User: How can a binder grip exposed strands rich in serine and threonine, whose small polar side chains offer little to bury? My target is a subtilisin inhibitor domain-containing protein from Amycolatopsis.

Target: MPLSTFAAVATLLAVAAPAHHDSSLTLTLRDDAGRIASVTLDCGPAGGSHPQHDRACQTLDSVDGDFDRLPQEQLLCPMIYAPVTATATGHWHARPVGFSRSYPNQCSANAGTASVFDFS

Starting nanobody: EVQLVESGGGVVQPGGSLRLSCAASGFTLSNAWSYWYRQAAGIERELIASISRDGSTTYVDSVKGRFTISRDNSENTMYLQMNSLRAEDTGLYYCAATVFFDDGEDTRVKLYWGQGTLVTVSS

Structure prediction before any mutation:
């Protein structure tokens, strides 16, 4: 009978303390039919339901969470009017965040926000 | 008219407890990110706790385990339960909210602040 090294991997299943994030946001998109899509974006460390949270956090870090200073991308967008309104609420480090801007279509919203609001 | 009104500040001994309240009017707290900030003399206002629109909470390390943010939607009031108070917790405590308005035509976001309530921890 081999000695059972039940290596006590002390799996301290610590009751998972809520993950600490330096910044936490709710991002929304509202279309012209009034439908709202919503994700969470946590940063420092990256997380939340945003499908590209690592990239979105890096982008926001580059502007210190100031949505009005997000880099503008030159994209070839279709000339289709399907307006969306992008919003962000929450906090970036110690600062509360409140951002809202309308765009003529989703492509324009992506171009105007460095794809921070690109959640499909 | 949107208002945030704090109450519950006062003088307490170290190790004591206080519960701060932030009564909201003119909007529904479940539509807002809500926050407690604290400002000690000569220091920038610091975020200490927040509660998201869906009820997820965050805390800075210095208050974690001692302070609890909560929200009572039926009273449209947010709370900060402060336990095991220390001298360094002395300061002016503000509630704040970033409010999401959706009237079916427009979506707007706006930040509101209360006027603050003083907490003094001294023996």
């Amino acid at each position: 009978m081999p000695l059972s090294t039940f290596a006590a991997v002390a799996t301290l299943l610590a009751v998972a303390a809520p993950a600490h994030h330096d910044s936490s946001l709710t991002l929304t998109l509202r279309d012209d039919a009034g439908r709202i899509a919503s994700v969470t974006l946590d940063c420092g460390p990256a997380g939340g339901s945003h499908p590209q949270h690592d990239r979105a956090c890096q982008t926001l870090d580059s502007v210190d969470g100031d949505f009005d200073r997000l880099p503008q991308e030159q994209l070839l967008c279709p000339m289709i009017y399907a307006p969306v309104t992008a919003t962000a609420t929450g906090h970036w480090h110690a600062r509360p965040v409140g951002f809202s801007r309308s765009y003529p279509n989703q492509c324009s919203a992506n171009a105007g926000t460095a794809s921070v609001f690109d959640f499909s | 008219e949107v208002q945030l009104v704090e109450s519950g500040g006062g003088v307490v001994q170290p190790g004591g407890s206080l519960r701060l309240s932030c009564a909201a009017s003119g909007f529904t707290l479940s539509n807002a990110w809500s926050y407690w900030y604290r400002q000690a003399a000569g220091i920038e206002r610091e975020l200490i706790a927040s509660i998201s629109r869906d009820g997820s909470t965050t805390y800075v390390d210095s208050v974690k385990g001692r302070f609890t943010i909560s929200r009572d939607n039926s009273e449209n009031t947010m709370y900060l339960q402060m336990n095991s108070l220390r001298a360094e917790d002395t300061g002016l405590y503000y509630c704040a909210a970033t409010v999401f308005f959706d009237d079916g035509e427009d979506t707007r976001v706006k930040l509101y602040w209360g006027q603050g309530t003083l907490v003094t921890v001294s023996s």

Advisor: Such surfaces offer threonine methyl groups for packing, and hydroxyls and backbone edges for hydrogen bonds. Nothing here is measured in a lab: structures and outcomes alike are computed. Substitutions are all in the nanobody, numbered sequentially rather than by an antibody scheme.

User: Does W33->N with E105->P bind more tightly or more loosely than the start?

Advisor: In CDR1, W33 lies against target S24, L25 and T89 through H91, hydrogen-bonding to T26 and T89. In CDR3, E105 makes a backbone hydrogen bond with target R30. Predicted binding is far looser. No reliable pose emerges, and either substitution could be responsible.

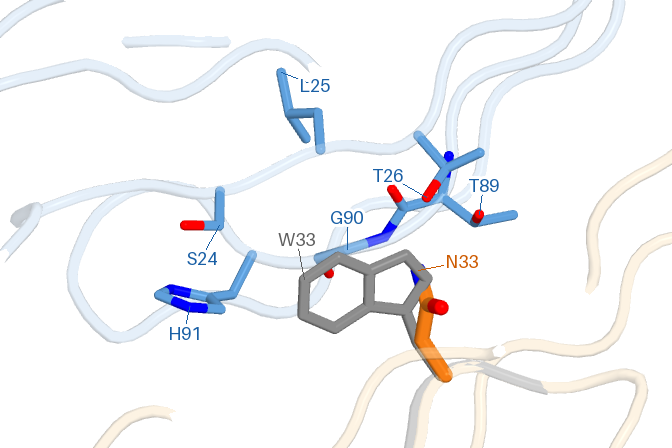
W33->N is overlaid on the earlier pose, with the old side chain gray, the new orange, and target residues including T26 and T89 blue. These views use one predicted model apiece and draw its polar contacts as dashes; the discussion ignores those that don't recur across predictions.

User: Is binding diminished by D102->W?

Advisor: D102 in CDR3 forms a salt bridge with target R30. Predicted binding is greatly diminished. The mutant has no convincing placement, perhaps because this design depends on that charge pair.

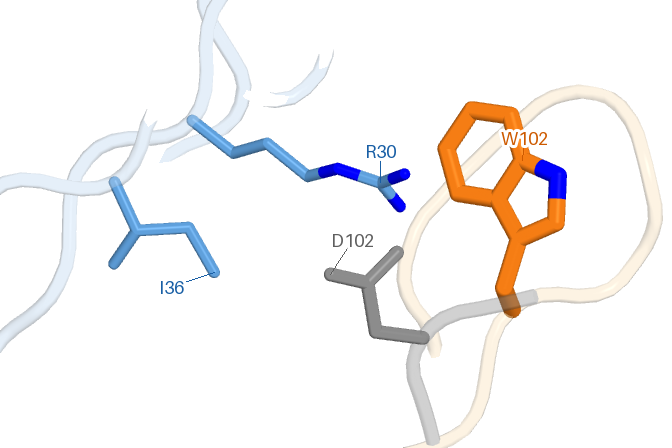
D102->W is shown beside target R30 and I36.

User: Is binding gained or reduced with T98->V and G104->P?

Advisor: In CDR3, T98 rests on target T89, and G104 makes a backbone hydrogen bond with target R30. Modelled binding is sharply reduced, leaving the pose uncertain. Either losing the hydroxyl or stiffening the loop might be costly.

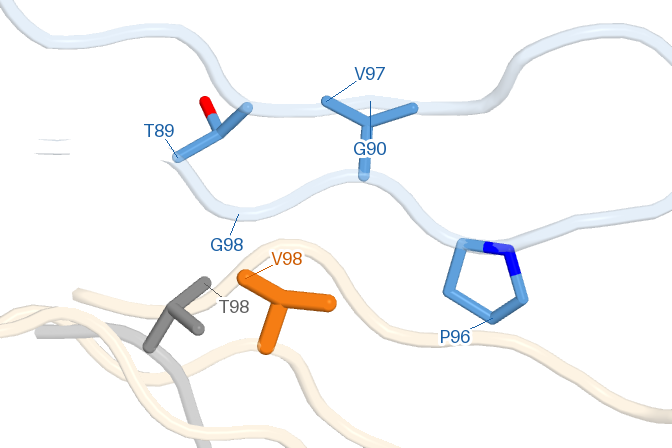
T98->V appears near target T89 and V97.

User: Does L111->F tighten or loosen binding?

Advisor: L111 in CDR3 meets target P96. Binding is predicted to loosen greatly. No dependable structure shows why, though the ring may be too bulky.

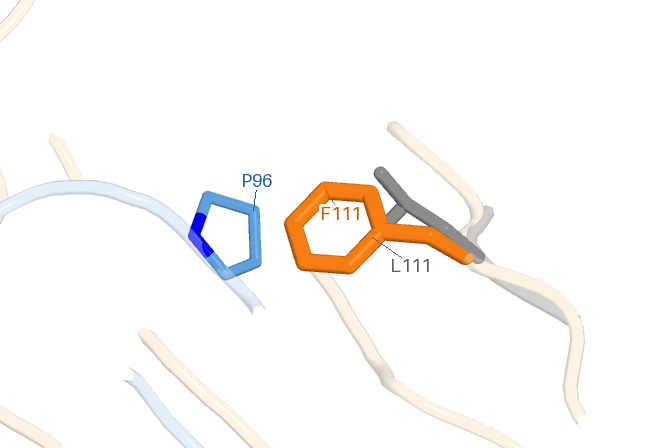
L111->F is overlaid on the earlier pose beside target P96.

User: Does W33->Y with K110->R diminish binding?

Advisor: W33 covers the patch around target T89, while K110 in CDR3 has no lasting partner. Expected binding falls steeply. The placement is unresolved, and the substitutions' effects cannot be separated.

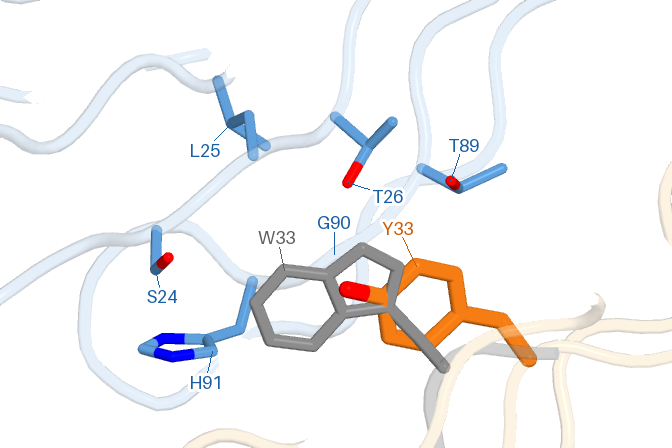
W33->Y is shown with target T26, T89 and H91.

User: Do Y59->T and T98->Q bring a gain or a reduction?

Advisor: Y59 in CDR2 grazes target H20, and T98 contacts target T89. A large reduction is predicted, without a trustworthy pose. Glutamine may crowd the interface, but losing the tyrosine could also matter.

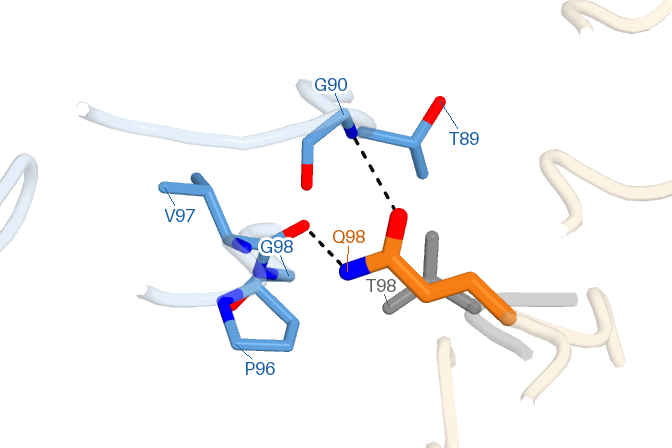
T98->Q appears beside target T89 and V97.

User: Is the D102->N mutant tighter or looser?

Advisor: D102 pairs with target R30. The mutant is predicted to be looser, and its pose is unsettled. Asparagine keeps roughly the same shape, suggesting that the charge helps in the starting design.

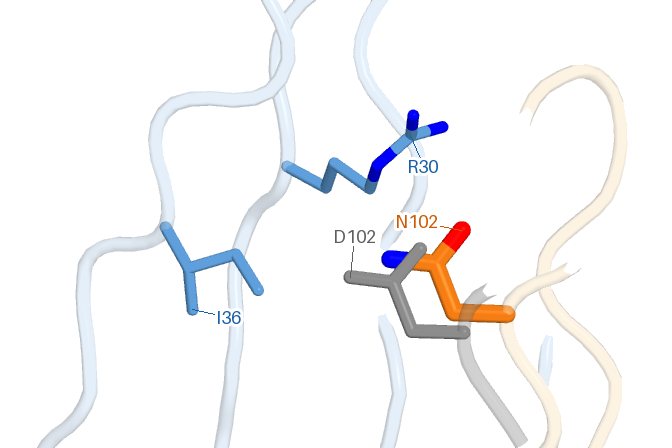
D102->N is drawn with target R30 and I36.

User: Is binding diminished with F100->I?

Advisor: F100 in CDR3 leans on target T87. No, predicted binding is greatly enhanced, and this becomes the current lead. I100 meets target T89 instead. Binder G104, T107 and V109 lose contacts with target R30, T87 and T89, respectively, so the contacts alone do not explain the gain. A smaller, branched side chain may fit these threonines better.

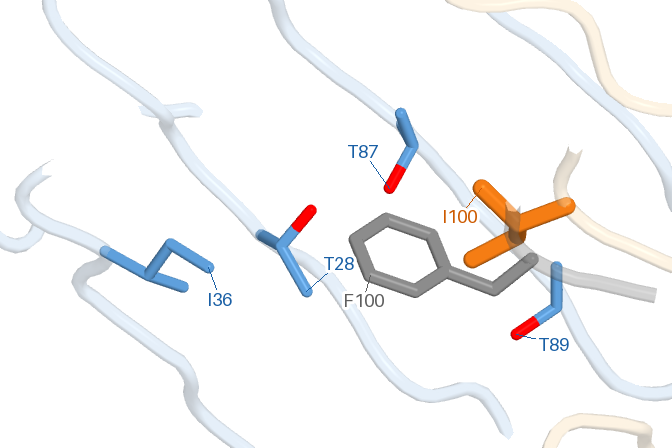
F100->I is shown near target T87 and T89.

User: On that lead, is binding gained or reduced with T98->S?

Advisor: T98 now only brushes target T89, G90, P96 and V97. Computed binding is heavily reduced, with no reliable placement. Serine retains the hydroxyl, so threonine's methyl probably fills space or steadies the backbone.

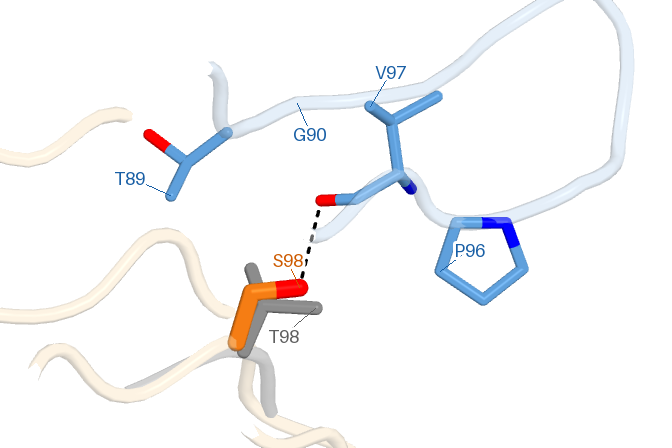
T98->S appears among target T89, G90, P96 and V97.

User: Do W33->V and Y35->V make binding tighter or looser?

Advisor: W33 spans the patch around target T89. Its CDR1 neighbour Y35 contacts target G90 and P96 and hydrogen-bonds to the G90 backbone. Much looser is the prediction. No clear pose remains, plausibly because valines cannot reach as far as the rings.

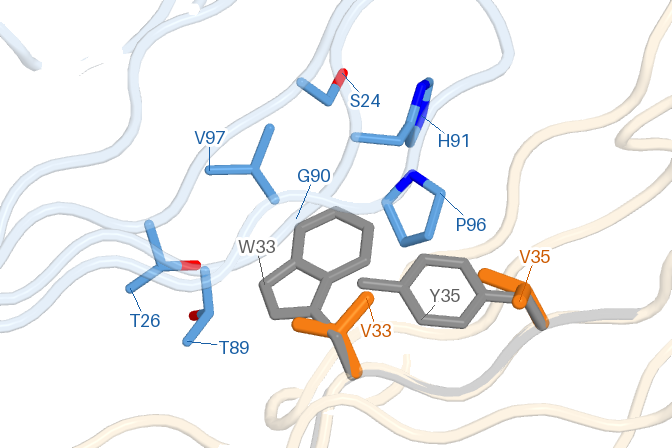
W33->V and Y35->V are overlaid on the earlier pose near target T89, G90 and P96.

User: Does W33->Y alone diminish binding?

Advisor: W33 touches target S24, L25 and T89 through H91, with hydrogen bonds to T26 and T89. No, modelled binding improves, and Y33 joins I100 in the current lead. Tyrosine keeps only the packing on target T89 and G90, so the contacts offer no obvious explanation. Its earlier poor showing may reflect K110->R or the presence of binder F100.

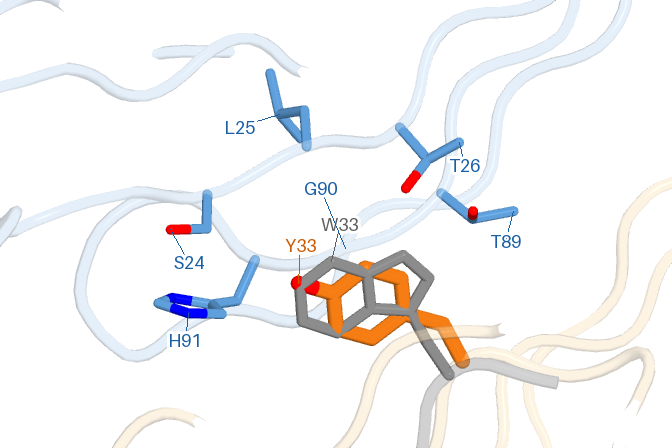
W33->Y is drawn beside target T26, T89 and G90.

User: Is binding gained or reduced with D54->L and I100->L?

Advisor: D54 in CDR2 has no stable contact, and I100 sits on target T89. Neither: predicted binding is about the same, so the current lead stays. L54 skims target T26, L100 touches target T87 and T89, and binder R53 hydrogen-bonds to the latter. Lost packing of binder T107 and V109 on target T85 and T87 may offset these additions.

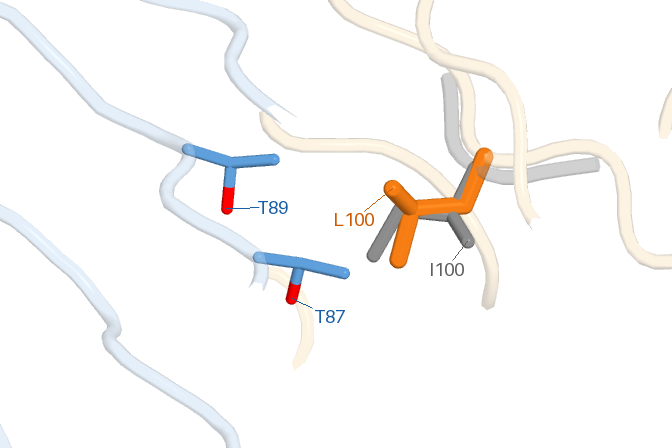
I100->L is shown against target T87 and T89.

User: Does D102->Y with R108->I bind more tightly or more loosely?

Advisor: D102 holds its salt bridge to target R30, while R108 in CDR3 scarcely reaches target S100. The mutant is expected to bind about as well and is not kept. Y102 lies against target R30 and I36, and I108 remains peripheral. Aromatic packing may compensate for the lost charge pair.

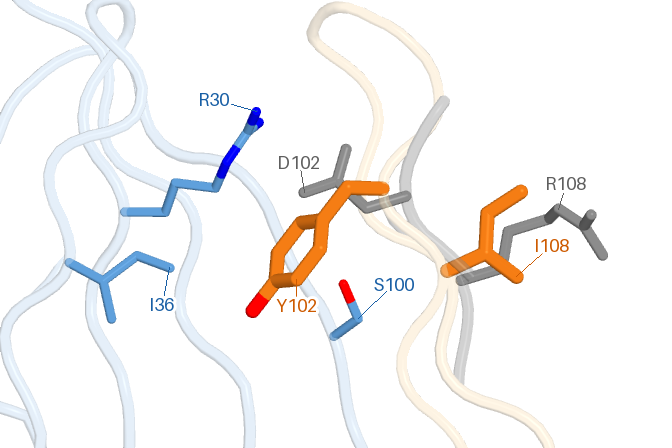
D102->Y and R108->I appear with target R30, I36 and S100.

User: Is binding diminished by Y33->W with V99->A?

Advisor: Y33 contacts target T89 and G90, while V99 in CDR3 has no consistent target partner. Yes, predicted binding is diminished. W33 recovers its broad footprint and hydrogen bonds, yet the result agrees with the preference for tyrosine alongside binder I100. V99->A may contribute too.

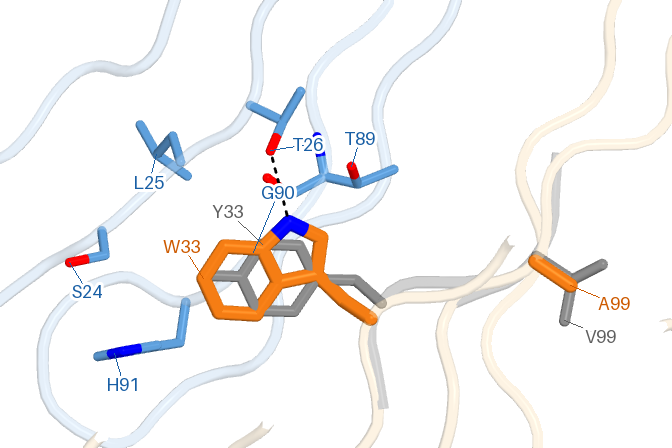
Y33->W and V99->A are shown with target T26, T89 and H91.

User: Do D102->W and L111->I bring a gain or a reduction?

Advisor: D102 pairs with target R30, and L111 touches target P96. A gain is predicted, and both enter the current lead. W102 rests against target R30, while I111 extends along target P96, V97 and G98. Binder T98 gains a hydrogen bond to the target V97 backbone, and framework W113 meets target P96.

An indole can pack well against arginine, and isoleucine may seat the loop closer to the strand. Neither earns sole credit, and D102->W fares badly alone in the starting design, so context appears to matter.

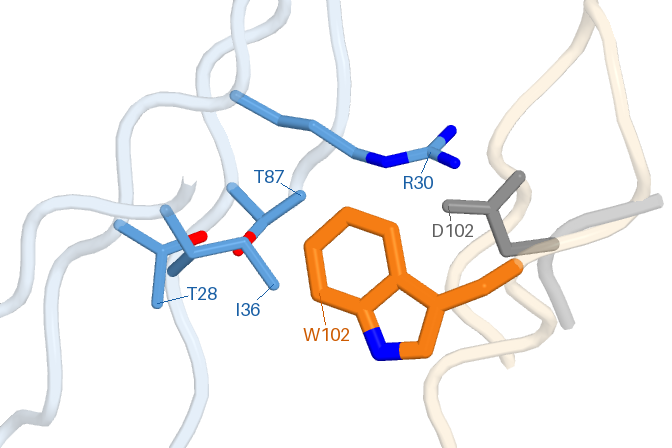
D102->W is drawn near target R30, I36 and T87.

User: Is binding tighter or looser with S50->P and G104->P?

Advisor: S50 in CDR2 lightly touches target H91, and in this lead G104 again has its backbone hydrogen bond with target R30. Modelled binding is tighter, so both are carried forward. P50 settles against target H91, P104 only grazes target R30, and W102 gains contact with target T87. Added packing or stiffer loops could outweigh the lost bond, though neither proline is tested alone.

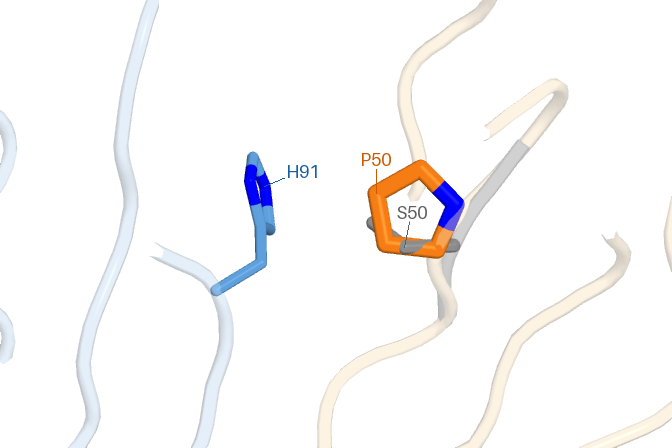
S50->P appears beside target H91.

User: Does T98->V with V109->Q diminish binding?

Advisor: T98 contacts target T89 and bonds to the target V97 backbone. V109 in CDR3 nestles among target T87, G98, F99 and S100. Yes, predicted binding drops sharply, and the current lead stands.

V98 touches target T89, V97 and G98 without that hydrogen bond, and Q109 holds no lasting contact. Binder T107 lets go of target T85 and S100, and I111 of target V97. New packing by binder W102 and K110 evidently does not compensate. The lost hydroxyl, the long polar glutamine or both may unseat CDR3.

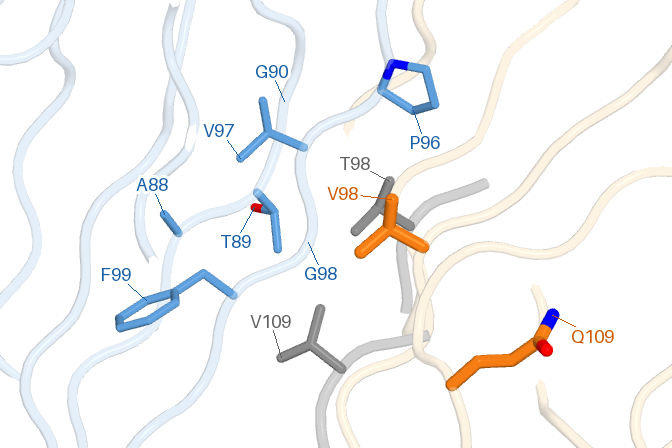
T98->V and V109->Q are shown with target T89, V97, G98 and F99.

User: Which design ranks highest overall?

Advisor: The one combining W33->Y, S50->P, F100->I, D102->W, G104->P and L111->I. It is predicted to bind far better than the start, with a confidently modelled interface.

Sequence: EVQLVESGGGVVQPGGSLRLSCAASGFTLSNAYSYWYRQAAGIERELIAPISRDGSTTYVDSVKGRFTISRDNSENTMYLQMNSLRAEDTGLYYCAATVIFWDPEDTRVKIYWGQGTLVTVSS

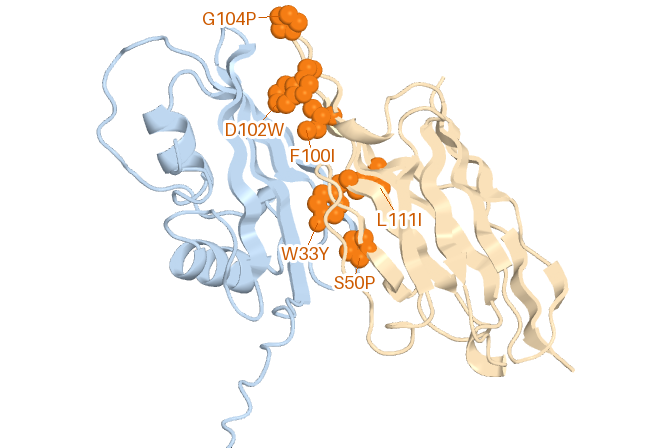
The whole complex shows the target in pale blue and the binder in pale orange, with side chains that differ from the start as orange spheres.

User: What does this target want from a binder?

Advisor: The predictions favor compact, branched CDR3 side chains along the target's strands: I100 on target T87 and T89, V109 near target F99, and I111 on target P96 and V97. Binder T98 and T107 add hydrogen bonds with target V97 and S100. Around the target's G90 to A94 loop, they favor aromatic Y33, hydrogen-bonding Y35 and Y37, and nonpolar L47 and P50 on the binder. Target R30 accepts aspartate at binder position 102 or, in the later designs, an aromatic ring.

They disfavor replacing binder T98 or putting phenylalanine at 111. Small residues at 33 and 35 and glutamine at 109 also look unfavorable, although that evidence comes from paired substitutions. Fit appears to matter more than breadth of contact, and a substitution's value can depend on the rest of the binder.